# A minibinder and its variants against a PRD domain-containing protein

The target is a PRD domain-containing protein.

Target sequence: MTRRTARTTAGDGTGGPAGGGEGPLTERVAEAVADSSEPVTDTDRADLAELLPLIRRHAAQQGLVLDEERQLAVAVHALAFVRRVRHGERLDPLADELYAEVPGALLTAARQLVDAYCTPRGHTAPDSEVLLLALHFAVARHTGSGARPGDTETTRGAQA

Starting binder sequence: ENPGSSRLVRFLIEILEAAAAGDEARSRELMSLAENDPIYRDLKPLAELFFRDGEILHKIRQLQ

Computed backbone of the complex, before any changes:
């Protein structure tokens, strides 16, 4: 029999998830892209385990409520982002007028989190990375405003 | 933070939700606006990124 199996006696190892609960989110994304040309690797998982808590923290600082769908959308984006950082790739510039379409507080929060992730890795992310993350925060804010108590009740008659 | 911001965010939400629902007809209609409409065509790069994200979300839903 296999002493290999026995040897690593399951369960050993591991304790705590490094990402503080982000592992299930990552694994749902990994399942969805498993048959694609770029399945999620263990390196991707490690990078997401560092990035997703930063995203969660900065979103919380902006008062954003991320339901499961928004968390998944953010994780899908985050996967592409950590890959660009790891490979030294820079997203193409976006039109300057688009930056005026996003609240400045969200751009500032997105810049802070992008820099927190990228600087220790020797990467300087272009402004377009910041805009894309800020847009995901803006989508979350917009969807969450439909969920506010006043909105869900009546406007109390109106649904988000 | 005015109507323009709302309009951009609403447009991107519609694209993401249509793609996540697998609604191919609605998705084509929205991406046609991103391609052709003077109000939305400057958003095409953003629309494409959100559409791609929505497609992956659709797969996640199918695996439930």
């Amino acid at each position: 029999m296999t002493r290999r199996t026995a040897r690593t006696t399951a369960g050993d190892g591991t304790g705590g998830p490094a990402g503080g609960g982000e592992g299930p989110l990552t694994e749902r994304v990994a399942e969805a892209v498993a048959d694609s040309s770029e399945p999620v690797t263990d390196t991707d998982r490690a990078d997401l385990a560092e990035l997703l808590p930063l995203i969660r923290r900065h979103a919380a600082q902006q008062g954003l409520v991320l339901d499961e769908e928004r968390q998944l959308a953010v994780a899908v984006h985050a996967l592409a982002f950590v890959r660009r950082v790891r490979h030294g790739e820079r997203l193409d510039p976006l039109a300057d007028e688009l930056y005026a379409e996003v609240p400045g507080a969200l751009l500032t929060a997105a810049r802070q989190l992008v820099d927190a992730y990228c600087t220790p890795r020797g990467h300087t992310a272009p402004d377009s990375e910041v805009l894309l993350l800020a847009l995901h925060f803006a989508v979350a804010r917009h969807t969450g405003s439909g969920a506010r108590p006043g909105d869900t009740e009546t406007t109390r008659g109106a649904q988000a | 933070e005015n109507p323009g911001s709302s309009r951009l965010v609403r447009f991107l939400i519609e694209i993401l939700e249509a793609a996540a629902a697998g609604d191919e007809a609605r998705s084509r209609e929205l991406m046609s606006l991103a391609e052709n409409d003077p109000i939305y065509r400057d958003l095409k790069p953003l629309a494409e990124l959100f559409f791609r994200d929505g497609e992956i979300l659709h797969k996640i839903r199918q695996l439930q």

All structures and binding effects described here are inferred by computation, not measured.

## Round 1: Phe50 to Ile and Asp53 to Arg

For the binder carrying Phe50 to Ile and Asp53 to Arg, predicted association with the target is strongly disfavored relative to the starting design. In the binder's third helix, Phe50 originally rests against target Leu135, His136 and Val139, while Asp53 touches target Val76 and hydrogen bonds to His136.

The variant cannot be placed reliably, so its contacts are unknown. Losing the broad aromatic ring or replacing a short hydrogen bond acceptor with a long cation could each be responsible. Both mutations are dropped.

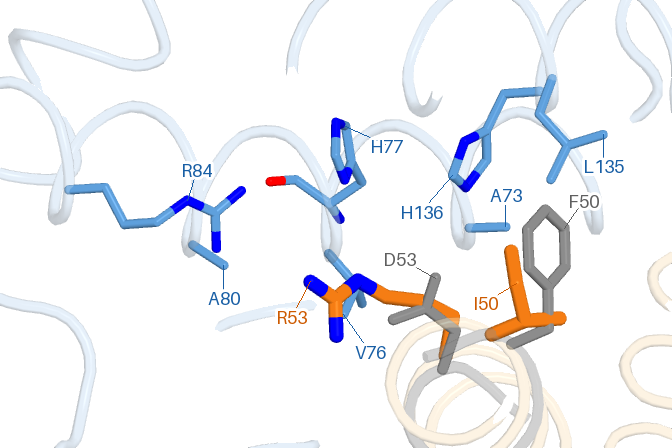
Phe50 to Ile and Asp53 to Arg, with old side chains in gray, new ones in orange and target residues, including Val76, Leu135 and His136, in blue. Only one of the repeated predictions is pictured each time, with dashes for its possible hydrogen bonds; some don't hold up in repeat predictions, and the text doesn't count them.

## Round 2: Ile60 to Leu and Arg61 to Lys

Should the binder carry Ile60 to Leu and Arg61 to Lys, its affinity is expected to fall. Near the end of the third helix, Ile60 fits among target Arg28, Val29, Ala32 and Leu72, and leucine keeps all but Val29. Lys61 preserves the salt bridge to target Glu69, and binder Phe50 gains contact with target Leu132.

Leucine branches farther from the backbone and may fit this hollow less well, although the paired change leaves the cause open. The starting design stays.

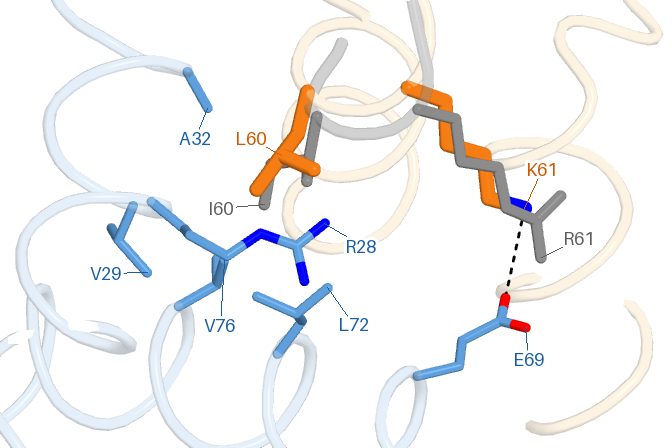
Ile60 to Leu and Arg61 to Lys, with target Arg28, Val29, Ala32, Glu69 and Leu72.

## Round 3: Leu8 to Phe and Leu49 to Lys

Relative to the best design so far, Leu8 to Phe with Leu49 to Lys weakens the modelled association. Leu8, in the binder's first helix, lies against target Glu101 and Leu135, and Leu49, in the third, meets target Leu132. No dependable bound arrangement emerges for the variant, so contacts cannot tell whether the added bulk or the added charge matters more. Neither mutation is kept.

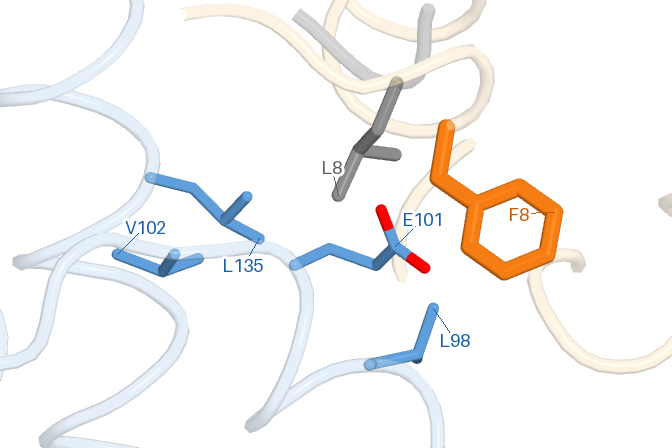
Leu8 to Phe, with target Leu98, Glu101, Val102 and Leu135.

## Round 4: Asp42 to Pro

In the Asp42 to Pro variant, the binder's computed hold on the target is weaker. Asp42 sits early in the third helix, near the similarly negative target Glu97. Proline removes that pairing and grazes target Leu98, while binder Pro45 and Asp53 pick up target Leu94 and His77, respectively. These apparently helpful changes do not explain the loss, and the mutation is set aside.

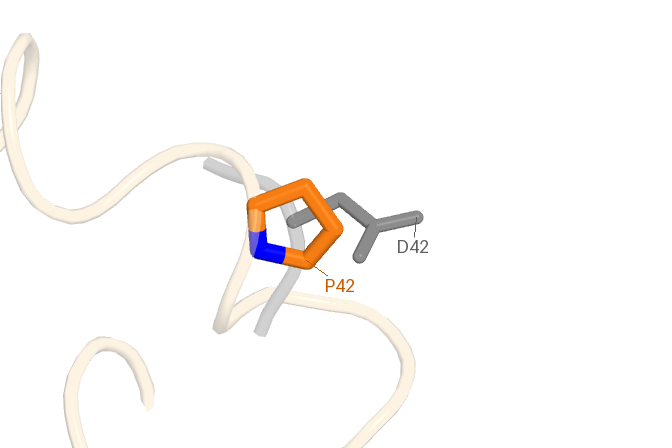
Asp42 to Pro, with no target residue near enough to be drawn.

## Round 5: Phe50 to Tyr

Phe50 to Tyr is likely a setback for predicted binding. Phenylalanine sits snugly on target Leu135, His136 and Val139, whereas tyrosine only brushes these and Leu132. The added hydroxyl may be hard to accommodate on this largely nonpolar patch, easing the ring away. Phe50 stays.

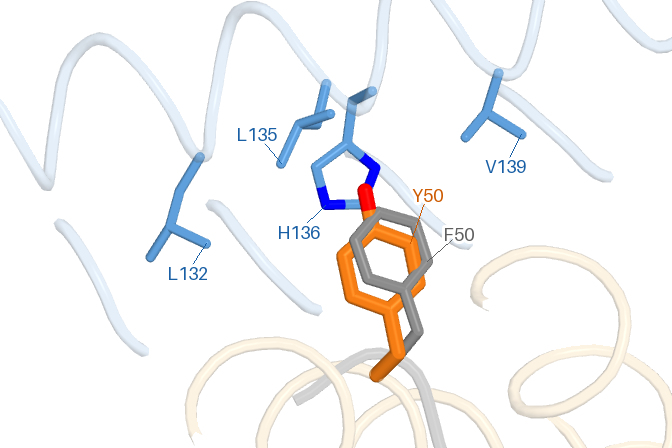
Phe50 to Tyr, with target Leu132, Leu135, His136 and Val139.

## Round 6: Leu49 to His

For the binder carrying Leu49 to His, predicted association is strongly favored over the best design so far. Both side chains lean on target Leu132, so the contacts do not account for so large a gain. One possibility is that a flat, partly polar ring suits a spot with both target leucines and Arg84 nearby. His49 is carried forward.

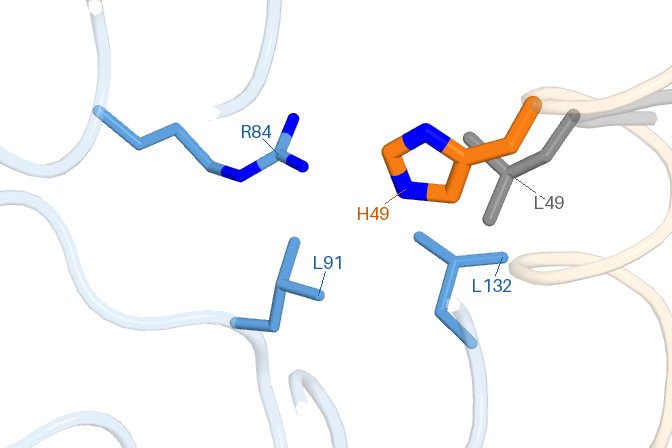
Leu49 to His, with target Arg84, Leu91 and Leu132.

## Round 7: Leu12 to Trp

Should the binder carry Leu12 to Trp, its affinity is predicted to drop. From the first helix, Leu12 contacts target Leu135. Tryptophan retains that contact and reaches target Val139, but binder Phe50 loses its own contact with Val139. The large indole seems to compete with a neighbor for the same surface, and Leu12 is retained.

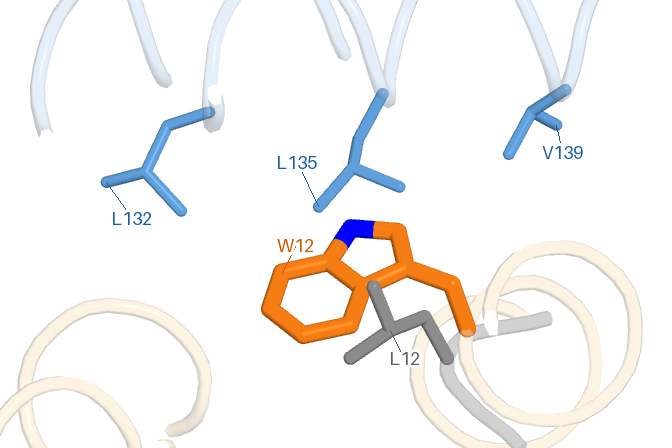
Leu12 to Trp, with target Leu132, Leu135 and Val139.

## Round 8: Leu46 to Glu

Relative to the best design so far, Leu46 to Glu greatly weakens the computed association. Leu46, in the third helix, nestles among target Leu94, Leu132 and Leu135. Glutamate keeps Leu94, meets target Leu98 and hydrogen bonds to the backbone of target Ala95, but leaves the other two leucines. Binder Leu8 also trades target Leu135 for Leu98, and binder Val9 loses target Ala138.

A hydrogen bond probably cannot repay the cost of pulling a charge out of water into this oily cluster. Leu46 stays.

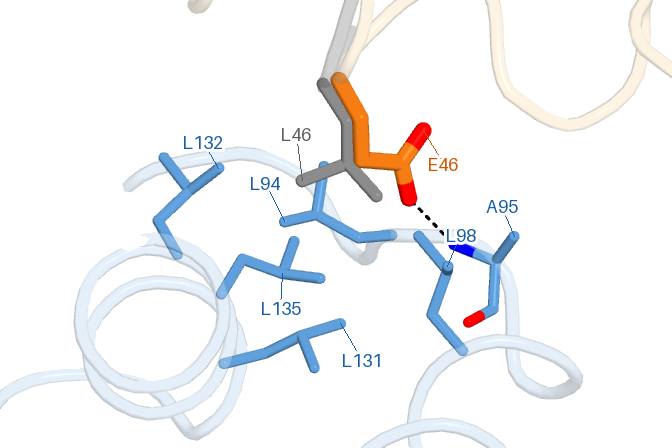
Leu46 to Glu, with target Leu94, Ala95, Leu98, Leu132 and Leu135.

## Round 9: Ser6 to Asn

In the Ser6 to Asn variant, the modelled hold on the target is essentially unchanged. Ser6, in the loop before the first helix, touches target Glu101 and hydrogen bonds to its backbone. Asparagine finds no lasting partner, while binder Val9 gains contact with target His142. Either the changes offset each other or the loop contact is worth little. Ser6 remains.

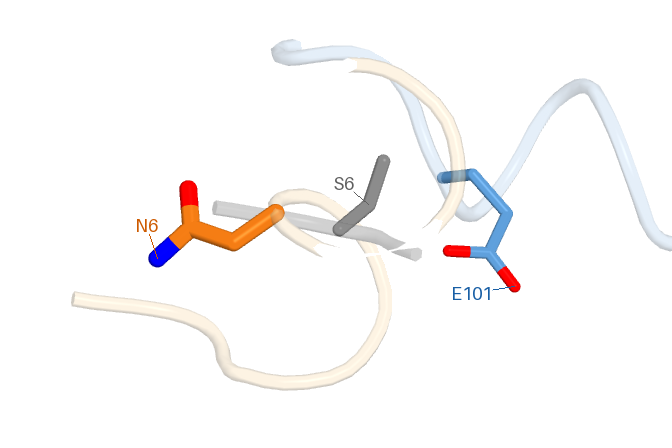
Ser6 to Asn, with target Glu101.

## Round 10: Gln64 to Glu

Gln64 to Glu is predicted to be a wash. The binder's last residue goes from skimming target Arg28 to forming a salt bridge with it, and binder Ile60 also gains contact with that arginine. An ion pair at a chain end may add little because the end is mobile and water competes for both charges. The mutation is not kept.

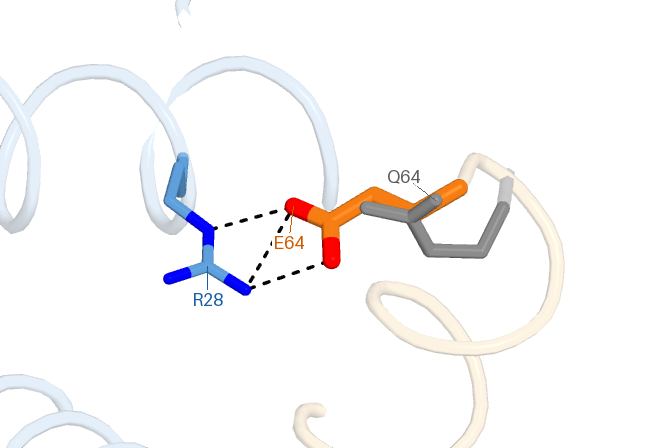
Gln64 to Glu, with target Arg28.

## Round 11: Ile13 to Ala

With Ile13 to Ala, computed association is favored over the best design so far. Ile13, in the first helix, presses on target Val139, His142 and Thr143, which alanine scarcely reaches. Meanwhile, binder Val9 gains contact with His142. Trimming a branched side chain may relieve crowding, and alanine also favors helix formation. Ala13 is carried forward with His49.

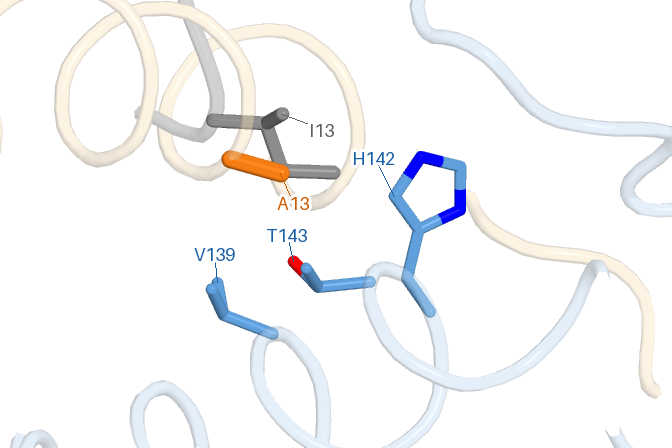
Ile13 to Ala, with target Val139, His142 and Thr143.

## Round 12: Glu14 to Trp and Arg26 to Tyr

Should the binder carry Glu14 to Trp and Arg26 to Tyr, its affinity is expected to hold steady. These positions, in the first and second helices, make no persistent target contact before or after, which probably explains their small effect. Elsewhere, binder Arg7 gains a salt bridge to target Glu101, binder Arg61 is no longer near target Arg70, and binder Gln64 loses target Arg28. Neither mutation is adopted.

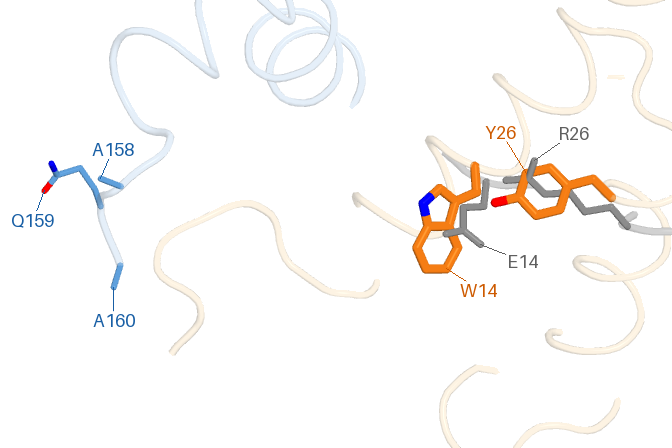
Glu14 to Trp and Arg26 to Tyr, with target Ala158, Gln159 and Ala160.

## Round 13: Asp42 to Pro and Leu43 to Tyr

Relative to the best design so far, Asp42 to Pro with Leu43 to Tyr strengthens the predicted association. Proline again removes the negative charge near target Glu97 and lightly touches Leu98. Tyr43 keeps leucine's contact with target Leu98 and extends to target Glu101, both resting on it and hydrogen bonding to it. The backbone of binder Leu8 gains a hydrogen bond to Glu101 too.

Since proline alone fares worse in round 4, tyrosine is a plausible source of the gain. However, it is not tested alone and the rest of the binder has changed, so the credit belongs to the pair. Both are carried forward.

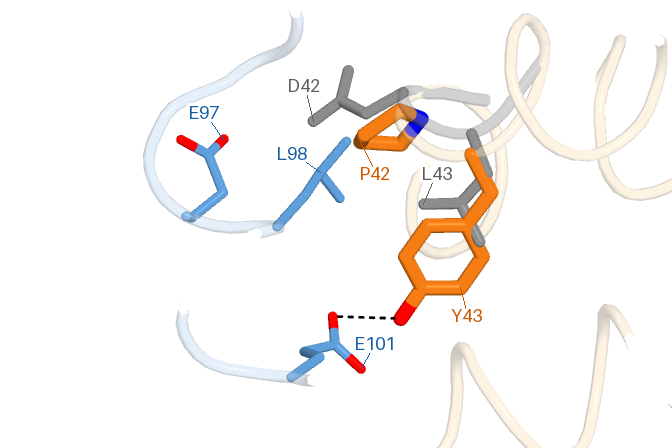
Asp42 to Pro and Leu43 to Tyr, with target Glu97, Leu98 and Glu101.

## Round 14: Leu8 to Phe

In the Leu8 to Phe variant, the binder's predicted hold is weaker. Leu8 now contacts target Leu98, Glu101 and Leu135. Phenylalanine keeps the latter two but loses Leu98 and the backbone hydrogen bond to Glu101. Binder Ser6 also lets go of Glu101, and binder Tyr43 stops resting against it.

The larger ring appears to unsettle this network, at a cost that a new salt bridge from binder Glu17 to target Arg70 does not cover. Leu8 stays.

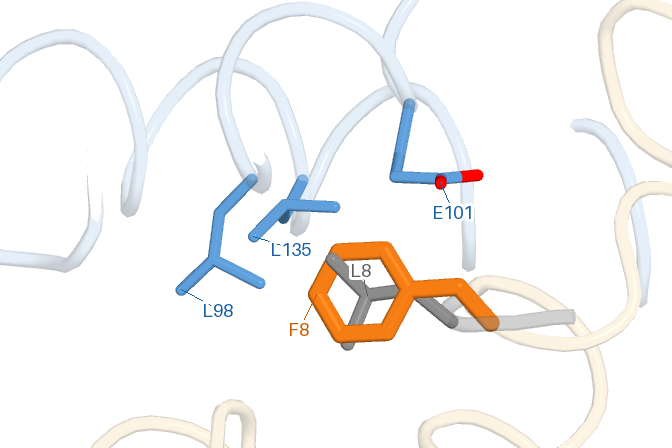
Leu8 to Phe, with target Leu98, Glu101 and Leu135.

## Round 15: Arg61 to Tyr

Arg61 to Tyr is likely neutral for modelled binding. Arg61 forms a salt bridge with target Glu69 but also lies near the positive target Arg70. Tyrosine gives up both attraction and repulsion and lies against Glu69, while binder Asp53 and Ile60 gain target His77 and Arg28, respectively. The exchanges may roughly cancel, and Arg61 is retained.

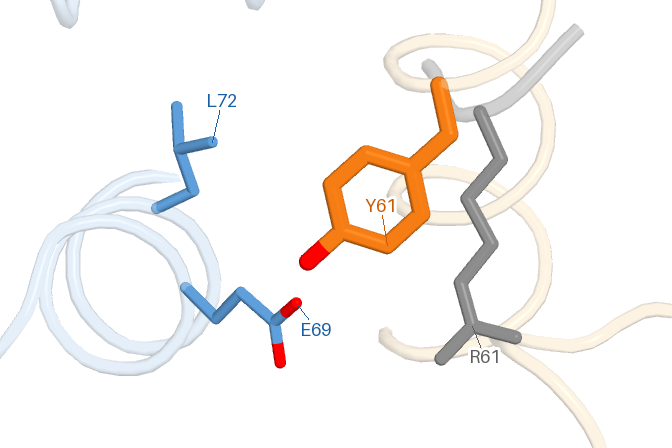
Arg61 to Tyr, with target Glu69 and Leu72.

## Round 16: Asn2 to His and Leu8 to Asn

For the binder carrying Asn2 to His and Leu8 to Asn, predicted association is disfavored relative to the best design so far. His2 loses the loop's hydrogen bond to target Ser145. Asn8 abandons target Leu98 and Leu135 and keeps only a faint touch on Glu101. Binder Ser5 and Ser6 lose their hydrogen bonds to target His142 and Glu101.

New contacts from binder Leu16 to target Leu135 and Val139, and from binder Ala20 to target Glu69, suggest that the first helix shifts. Losing the nonpolar anchor at position 8 is a plausible cause, though position 2 may contribute. Both mutations are dropped.

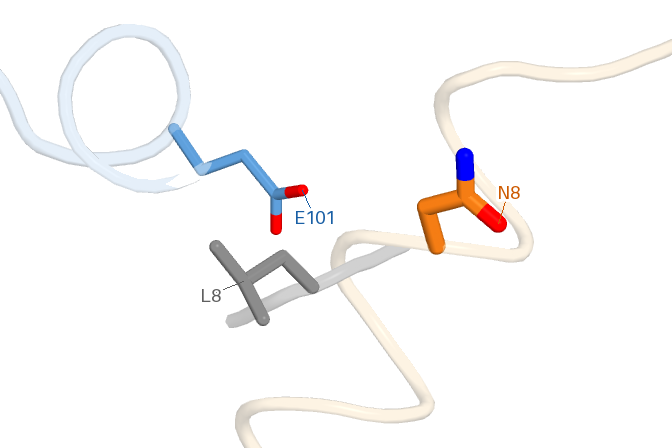
Leu8 to Asn beside target Glu101, with the old binder overlaid on the new pose.

## The best design

The best design overall carries Ile13 to Ala, Asp42 to Pro, Leu43 to Tyr and Leu49 to His. It is predicted to bind far better than the start, and its interface is modelled with confidence.

Final binder sequence: ENPGSSRLVRFLAEILEAAAAGDEARSRELMSLAENDPIYRPYKPLAEHFFRDGEILHKIRQLQ

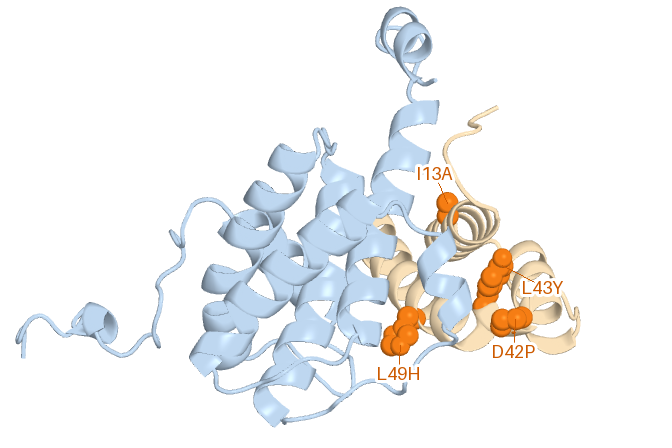
The whole final complex, with the target in pale blue, the binder in pale orange and side chains that differ from the start as orange spheres.

## What this target wants from a binder

The predictions favor a nonpolar core around target Leu135, supplied by binder leucines at 8, 12 and 46 and phenylalanine at 50. Beside it, they favor histidine at 49 against target Leu132, a small alanine at 13, and Pro42 paired with Tyr43, which reaches target Leu98 and Glu101. Farther along the third helix, the best design keeps Asp53 for a hydrogen bond to target His136, and aliphatic residues at 56, 57 and 60 for the patch around target Ala32, Leu72 and Val76. Binder position 61 accepts either arginine or tyrosine.

The predictions disfavor a negative charge at binder position 46, an added hydroxyl at 50 and bulky rings at 8 or 12. Paired mutations also suggest caution about a polar residue at 8 and about replacing 50 and 53, or 60 and 61, together. A salt bridge at the binder's tail and aromatic residues away from the interface bring no predicted benefit.